Biochemist: The target is V-type ATP synthase subunit F from Chloroflexota: MLKDDTTMRMYVIGNEDAVLGFSLVGVDGRAVRNASDLSATLDACLNDETVGLLLITADVSPWARERIDELKVTSTSPLVVEIPGENTGTRYDSLTDFVQRAMGIQLGGE

The starting nanobody, numbered sequentially, is: QVQLVESGGGMVQPGGSLRLSCAASGFTIRRSIMSWVRRAPGKGPEWVSTILVIIGWISYAESVEGRFTISRDNAKNTLYLQMNSLKPEDTALYYCAKLKNGDLVSGKFYWGQGTQVTVSS

Folding the sequences together gives this model.
């Protein structure tokens, strides 16, 4: 048996459109409407051992800015990653697009 | 301190194969977003492939899909890129990259030194 072969799941916290878009490709998530929602959802996700990647859209992350900034640097279970909020729900799935954009590769195109 | 050391590049004829390695230290590749990126002469960087092991997610650029395979050995903390059916346009300096902080909005990555792949007759 391969060591550390257990696969964990992805979870998204964000605006309603983002959560819906990810749900269409099988990614679970929760839409949050304010700082209280976000805080409670973060607590739940951080206590959930099955979540390996936690995506947070940039339009909601300001509601817990300091906490999320710390998690992005320090958390390894789950890995906490902030993604653009305005660009979600595309049919060809946004995670690949987010990685490409972040790497600046499209700059040339970019 | 994060270090990424690529190896396995070389010269190969069109249609040939190479396997690149990226030895990682200072972090665990299992819990990281890891990518291969290449830079052809006179061009900007081109994304090749990304893996996030903990959730079993893998993606490839259209230009390499079906020919390249990203993989890893978690015990050796090493990332691999198997490159088959190589073409002259695959000639590039290939880098291993790790997302520095969990920020795909503006993104910062650690990069290795790169390993040269040259495909020519």
């Amino acid at each position: 048996m391969l060591k550390d072969d257990t696969t964990m799941r992805m979870y998204v916290i964000g605006n309603e459109d983002a959560v819906l878009g990810f749900s269409l490709v099988g990614v679970d998530g929760r839409a949050v409407r304010n700082a209280s929602d976000l805080s409670a959802t973060l607590d739940a996700c951080l206590n959930d051992e099955t979540v390996g990647l936690l995506l947070i859209t940039a339009d909601v992350s300001p509601w817990a800015r300091e906490r999320i900034d710390e998690l992005k640097v320090t958390s390894t279970s789950p890995l906490v990653v902030e993604i653009p909020g305005e660009n979600t729900g595309t049919r060809y799935d946004s995670l690949t697009d987010f990685v490409q954009r972040a790497m600046g590769i499209q700059l040339g195109g970019e | 301190q994060v270090q990424l050391v690529e190896s396995g590049g070389g010269m190969v004829q069109p249609g040939g194969s190479l396997r690149l390695s990226c030895a990682a230290s200072g972090f665990t590749i299992r819990r990281s977003i890891m990518s291969w990126v290449r830079r052809a002469p006179g061009k900007g960087p081109e994304w090749v492939s990304t893996i996030l092991v903990i959730i079993g997610w893998i993606s490839y650029a259209e230009s390499v899909e079906g020919r390249f395979t990203i993989s890893r050995d978690n015990a050796k903390n090493t990332l691999y890129l198997q490159m088959n059916s190589l073409k002259p346009e695959d000639t590039a300096l290939y880098y291993c990259a790790k997302l520095k902080n969990g920020d795909l909005v503006s993104g910062k990555f650690y990069w290795g030194q790169g390993t040269q792949v040259t495909v020519s007759s």

Structural biologist: Every structure and outcome here reflects a computational prediction of the interface, not a laboratory measurement.

Biochemist: Does I55V with G102N in the binder reduce binding?

Structural biologist: No, predicted binding increases greatly, making this the best design so far. Val55 keeps isoleucine's contacts. Asn102, like glycine, hydrogen-bonds to the target backbone at Lys72 and Glu82, but adds packing against Leu79 and Val81. That may help, though neither substitution is tested alone.

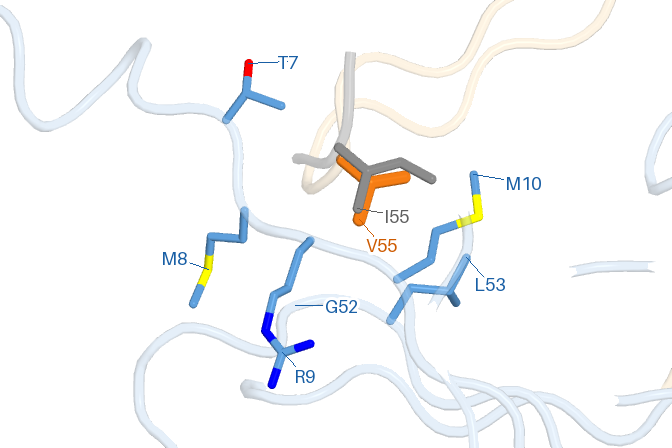
I55V beside target Met8, Arg9, Met10, Gly52 and Leu53, with the old side chain gray, the new orange and the target blue. Only one of the repeated predictions is pictured each time, with dashes for its possible hydrogen bonds; the discussion ignores those that don't recur across predictions.

Biochemist: Does adding V105Y improve complementarity?

Structural biologist: No, modelled binding worsens sharply. Val105 rests against target Glu82, Ile83 and Pro84, whereas the variant cannot be placed reliably. Tyrosine may be too bulky there.

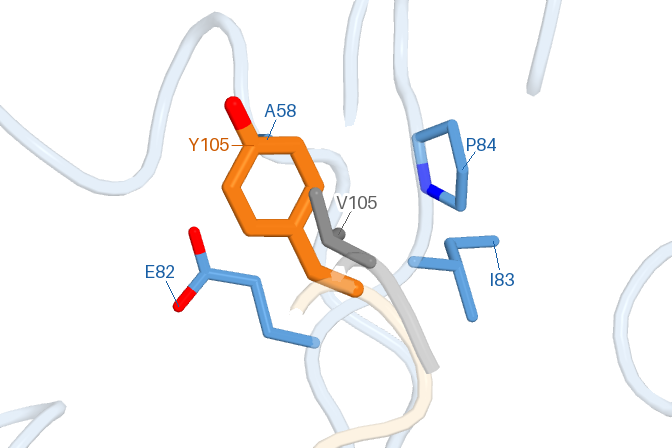
V105Y near target Ala58, Glu82, Ile83 and Pro84.

Biochemist: Does L52I tend to improve or spoil binding?

Structural biologist: It improves predicted binding and is carried forward. Both side chains touch target Leu53, so the local contacts don't explain the gain. Elsewhere, binder Gly107 gains a backbone hydrogen bond with target Gln106.

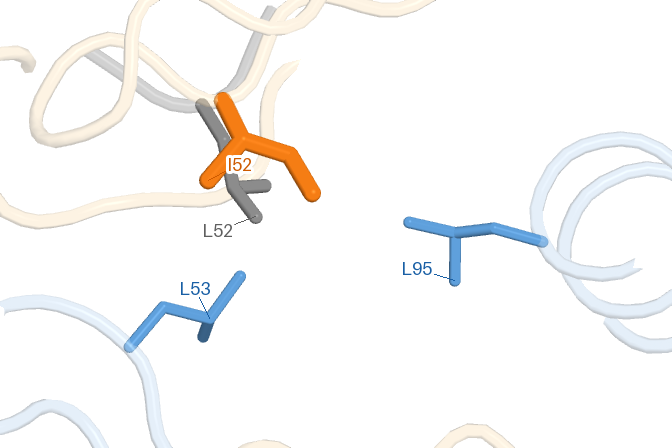
L52I near target Leu53 and Leu95.

Biochemist: Would you expect N101V to loosen the binder's hold?

Structural biologist: Yes, the predicted hold loosens greatly. Asn101 only grazes target Lys72 and Val73, yet valine leaves no dependable pose. Such light contacts don't explain that; perhaps asparagine supports the shape of the binder's CDR3 loop.

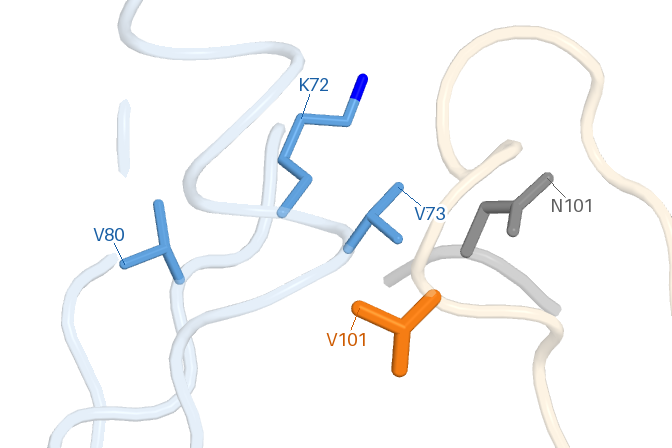
N101V overlaid on the earlier pose, near target Lys72, Val73 and Val80.

Biochemist: Quick check on N101D with N102W: gain, loss, or wash?

Structural biologist: A predicted loss. Binder position 101 stays peripheral. Trp102 lies against target Lys72 and Leu79, but gives up asparagine's Val81 contact and hydrogen bond to the Lys72 backbone. A small polar side chain may suit that backbone better, though either substitution could be responsible.

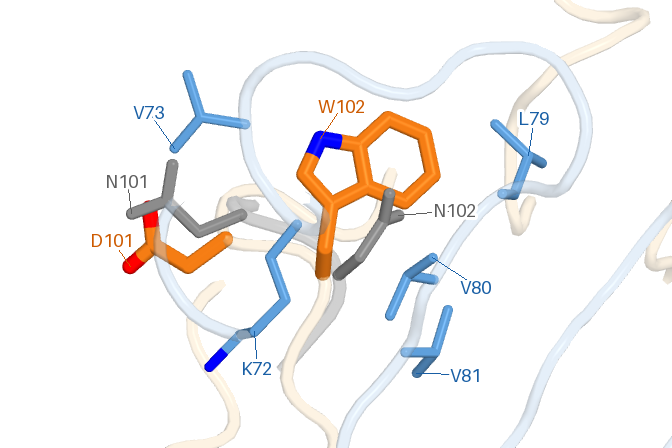
N102W and N101D near target Lys72, Val73, Leu79 and Val81.

Biochemist: Does V55F reduce binding?

Structural biologist: Yes, computed binding falls steeply. Val55 nestles against target Arg9, Met10, Gly52 and Leu53, while the variant's placement is uncertain. This site accommodates valine and isoleucine but probably lacks room for a ring.

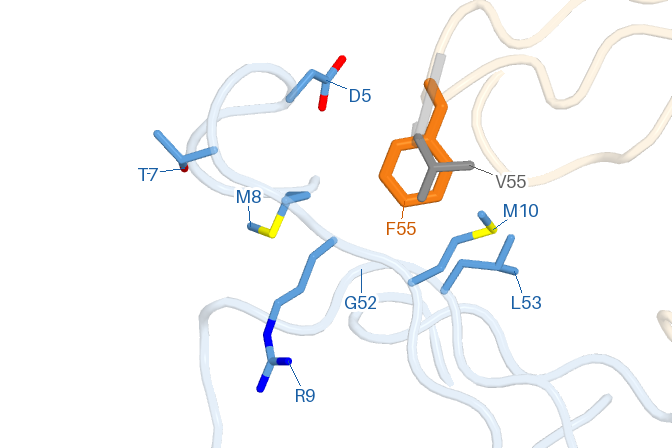
V55F near target Arg9, Met10, Gly52 and Leu53.

Biochemist: Do I33L and I54K together improve the fit?

Structural biologist: Yes, predicted binding improves, giving a new best design so far. Binder residue 33 leaves target Val81 and only brushes Val99. Lys54 still packs against target Met8 and Gly52, adds Ser77, and trades a backbone hydrogen bond with Met8 for a bond to the Thr76 backbone. Lysine's long chain and polar tip may suit both jobs, but its contribution isn't isolated.

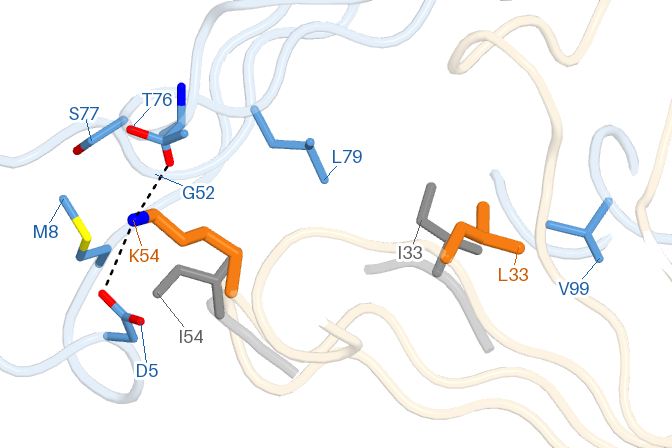
I54K and I33L with target Met8, Gly52, Thr76, Ser77 and Val99.

Biochemist: Does L104V with F109M tend to help or harm binding?

Structural biologist: It harms predicted binding badly. Val104 loses leucine's contacts with target Val81 and Val99, though it gains Pro84. Phe109 meets target Ala102, Met103 and Gln106, whereas Met109 keeps only Met103. Reduced hydrophobic coverage is a plausible cause.

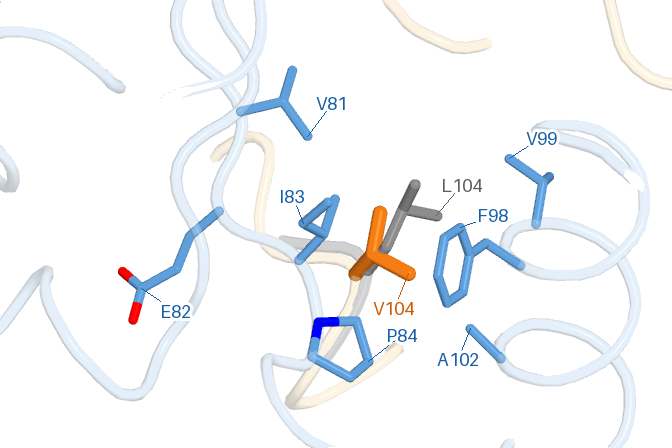
L104V near target Val81, Ile83, Pro84, Val99 and Ala102.

Biochemist: Would K54I with D103G loosen the hold?

Structural biologist: Yes, the modelled hold is far weaker, with no trustworthy pose. The pair removes Lys54, which bonds to the target's Thr76 backbone, and Asp103, which forms a salt bridge with target Lys72. Either loss could matter, as could glycine's flexibility.

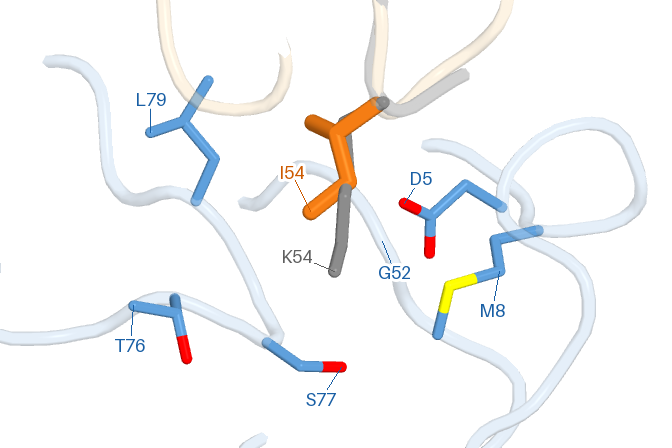
K54I overlaid on the earlier pose, near target Met8, Gly52, Thr76 and Ser77.

Biochemist: K54N with L104W: gain, loss, or wash?

Structural biologist: A large predicted loss. Asn54 hydrogen-bonds to the target backbone at Gly52 and Thr76 but loses packing against Met8 and Ser77. Trp104 exchanges target Val81 and Val99 for Phe98 and Met103, suggesting its ring cannot sit where leucine does. The two effects aren't separable.

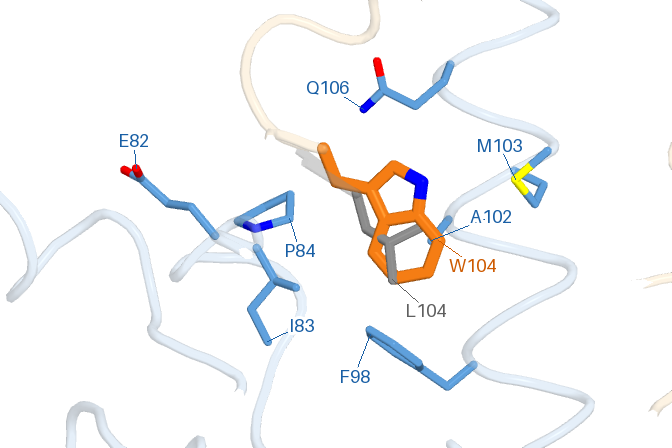
L104W near target Ile83, Phe98, Ala102 and Met103.

Biochemist: Does G107I reduce binding?

Structural biologist: Yes, predicted binding drops sharply, and no convincing arrangement emerges. Gly107 skims target Ala102, Ile105 and Gln106. Isoleucine might crowd that helix or restrict a bend in the binder's loop.

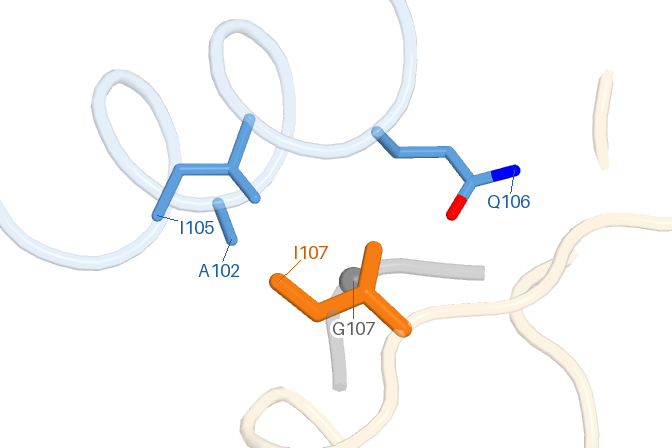
G107I near target Ala102, Ile105 and Gln106.

Biochemist: Does W57Q with V105L improve complementarity?

Structural biologist: No, computed binding is much worse. Trp57 covers target Leu95, Thr96 and Val99, while Gln57 hardly reaches Met10 and Leu95. Leu105 keeps target Pro84 and gains Ala58, but loses Glu82 and Ile83. Thinner packing at either site could be responsible.

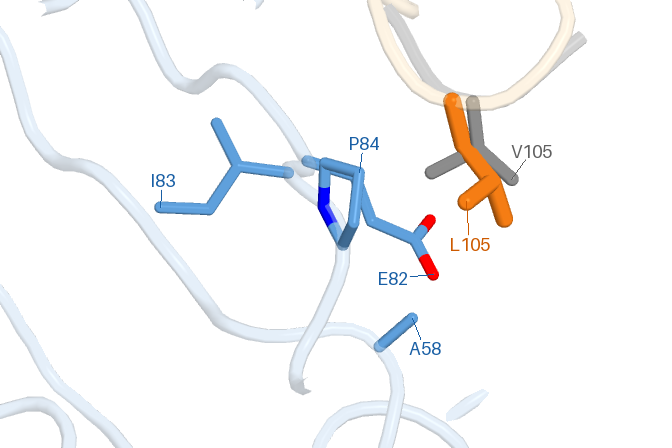
V105L near target Ala58, Glu82, Ile83 and Pro84.

Biochemist: Is R31P with T50S likely to improve or spoil binding?

Structural biologist: It is predicted to spoil it. Pro31 retains arginine's contact with target Thr76, while Ser50, lacking threonine's methyl group, nearly loses target Val99. Binder Lys54 also loses target Ser77. Lost packing or proline's rigidity may contribute.

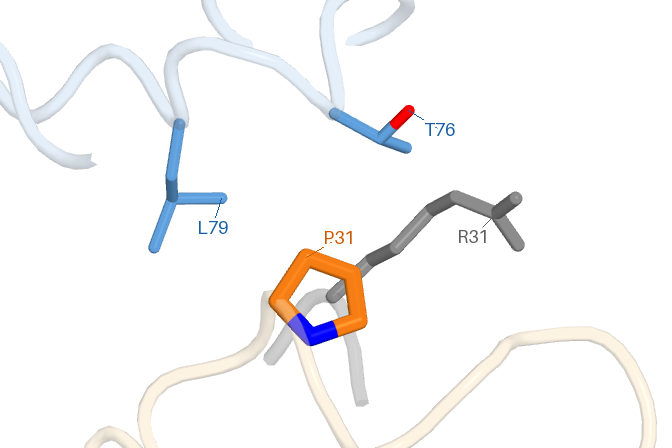
R31P near target Thr76 and Leu79.

Biochemist: Would you expect D103Q with F109I to loosen the hold?

Structural biologist: Yes, the expected hold is far looser. Gln103 replaces the salt bridge to target Lys72 with a hydrogen bond, while removing a like charge near Glu82. Ile109 gains target Leu107 but loses Ala102 and its own backbone's hydrogen bond to Gln106. Either trade could be unfavorable.

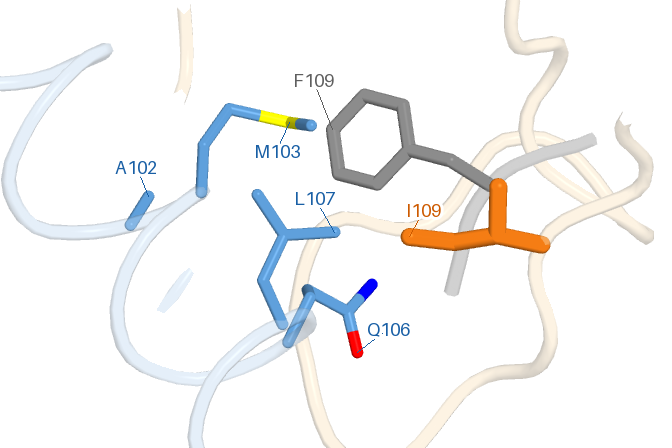
F109I near target Ala102, Met103, Gln106 and Leu107.

Biochemist: V105L with F109V: gain, loss, or wash?

Structural biologist: A large computed loss. Leu105 keeps valine's contacts and adds target Ala58, but neighboring binder Leu104 loses target Ile83. Val109 loses target Ala102 and the hydrogen bond to Gln106. Together they may shift how CDR3 sits.

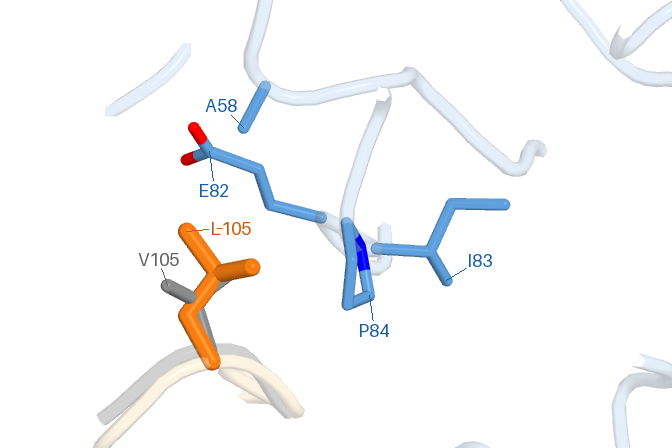
V105L beside target Ala58, Glu82, Ile83 and Pro84.

Biochemist: Does F109L alone reduce binding?

Structural biologist: Yes, predicted binding falls. Leu109 touches target Met103, Gln106 and Leu107, but lacks the Ala102 contact and Gln106 hydrogen bond. Methionine, isoleucine and valine lose those too, suggesting that phenylalanine's shape matters beyond its hydrophobicity.

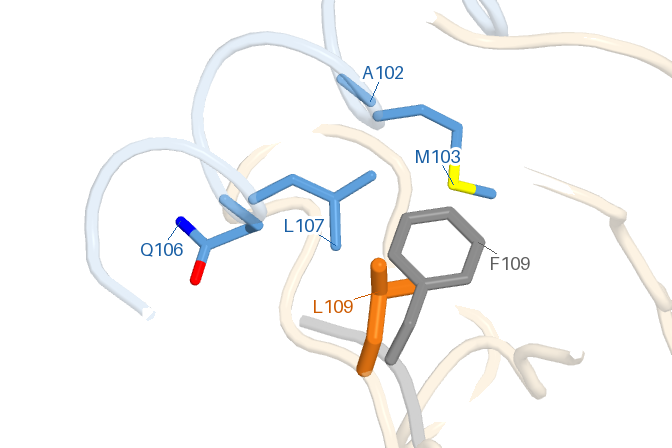
F109L near target Ala102, Met103, Gln106 and Leu107.

Biochemist: Does L104N with G107A improve the fit?

Structural biologist: No, modelled binding worsens greatly, leaving the pose unresolved. Leu104 sits among target Val81, Ile83, Val99 and Ala102, a hydrophobic patch probably unsuited to asparagine. Alanine may also disturb the loop where Gly107 skirts the target helix.

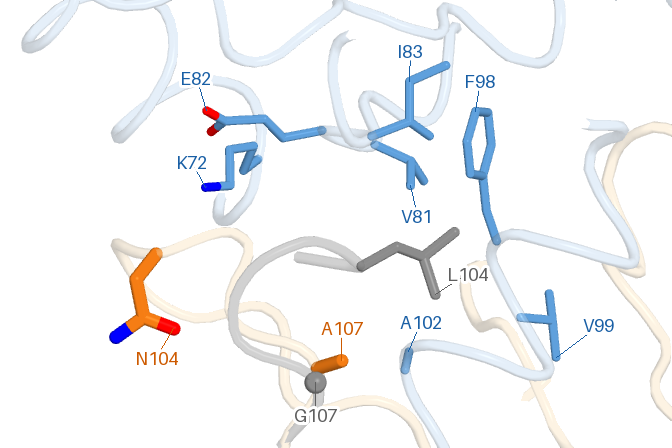
L104N and G107A overlaid on the earlier pose, near target Val81, Ile83, Val99 and Ala102.

Biochemist: Which design is best overall?

Structural biologist: The one carrying I33L, L52I, I54K, I55V and G102N, which has a confidently modelled interface and far better predicted binding than the start: QVQLVESGGGMVQPGGSLRLSCAASGFTIRRSLMSWVRRAPGKGPEWVSTIIVKVGWISYAESVEGRFTISRDNAKNTLYLQMNSLKPEDTALYYCAKLKNNDLVSGKFYWGQGTQVTVSS

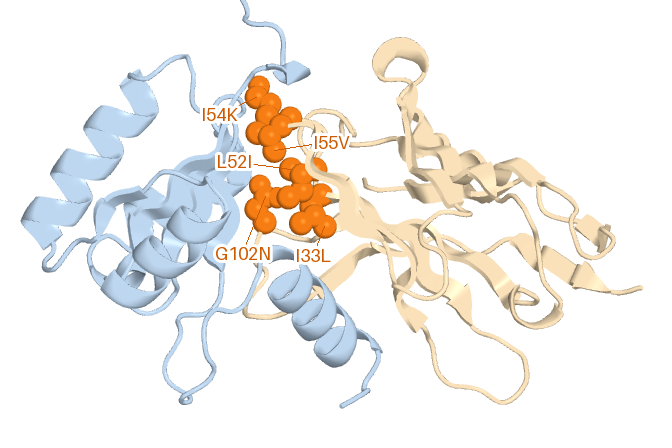
The final complex, with the target pale blue, the binder pale orange and substituted side chains as orange spheres.

Biochemist: What does this target want from a binder?

Structural biologist: The predictions favor closely fitted hydrophobic packing alongside hydrogen bonds to the target backbone. In CDR3, Asn102 and Leu104 pair with the target strand at Glu82, Leu104 bridges strand and helix, compact Val105 meets target Pro84, and aromatic Phe109 covers target Ala102 and Met103. Acidic Asp103 faces target Lys72.

In CDR2, they favor branched Ile52 and Val55 against target Leu53, long, polar-tipped Lys54 reaching target Thr76, and broad Trp57 joining framework Trp47 on the helix around target Val99. Several of these preferences rest only on paired substitutions.

They argue against aromatic rings at binder positions 55 and 105, branched hydrophobic replacements for Asn101 or Gly107, and giving up Leu104 or Phe109.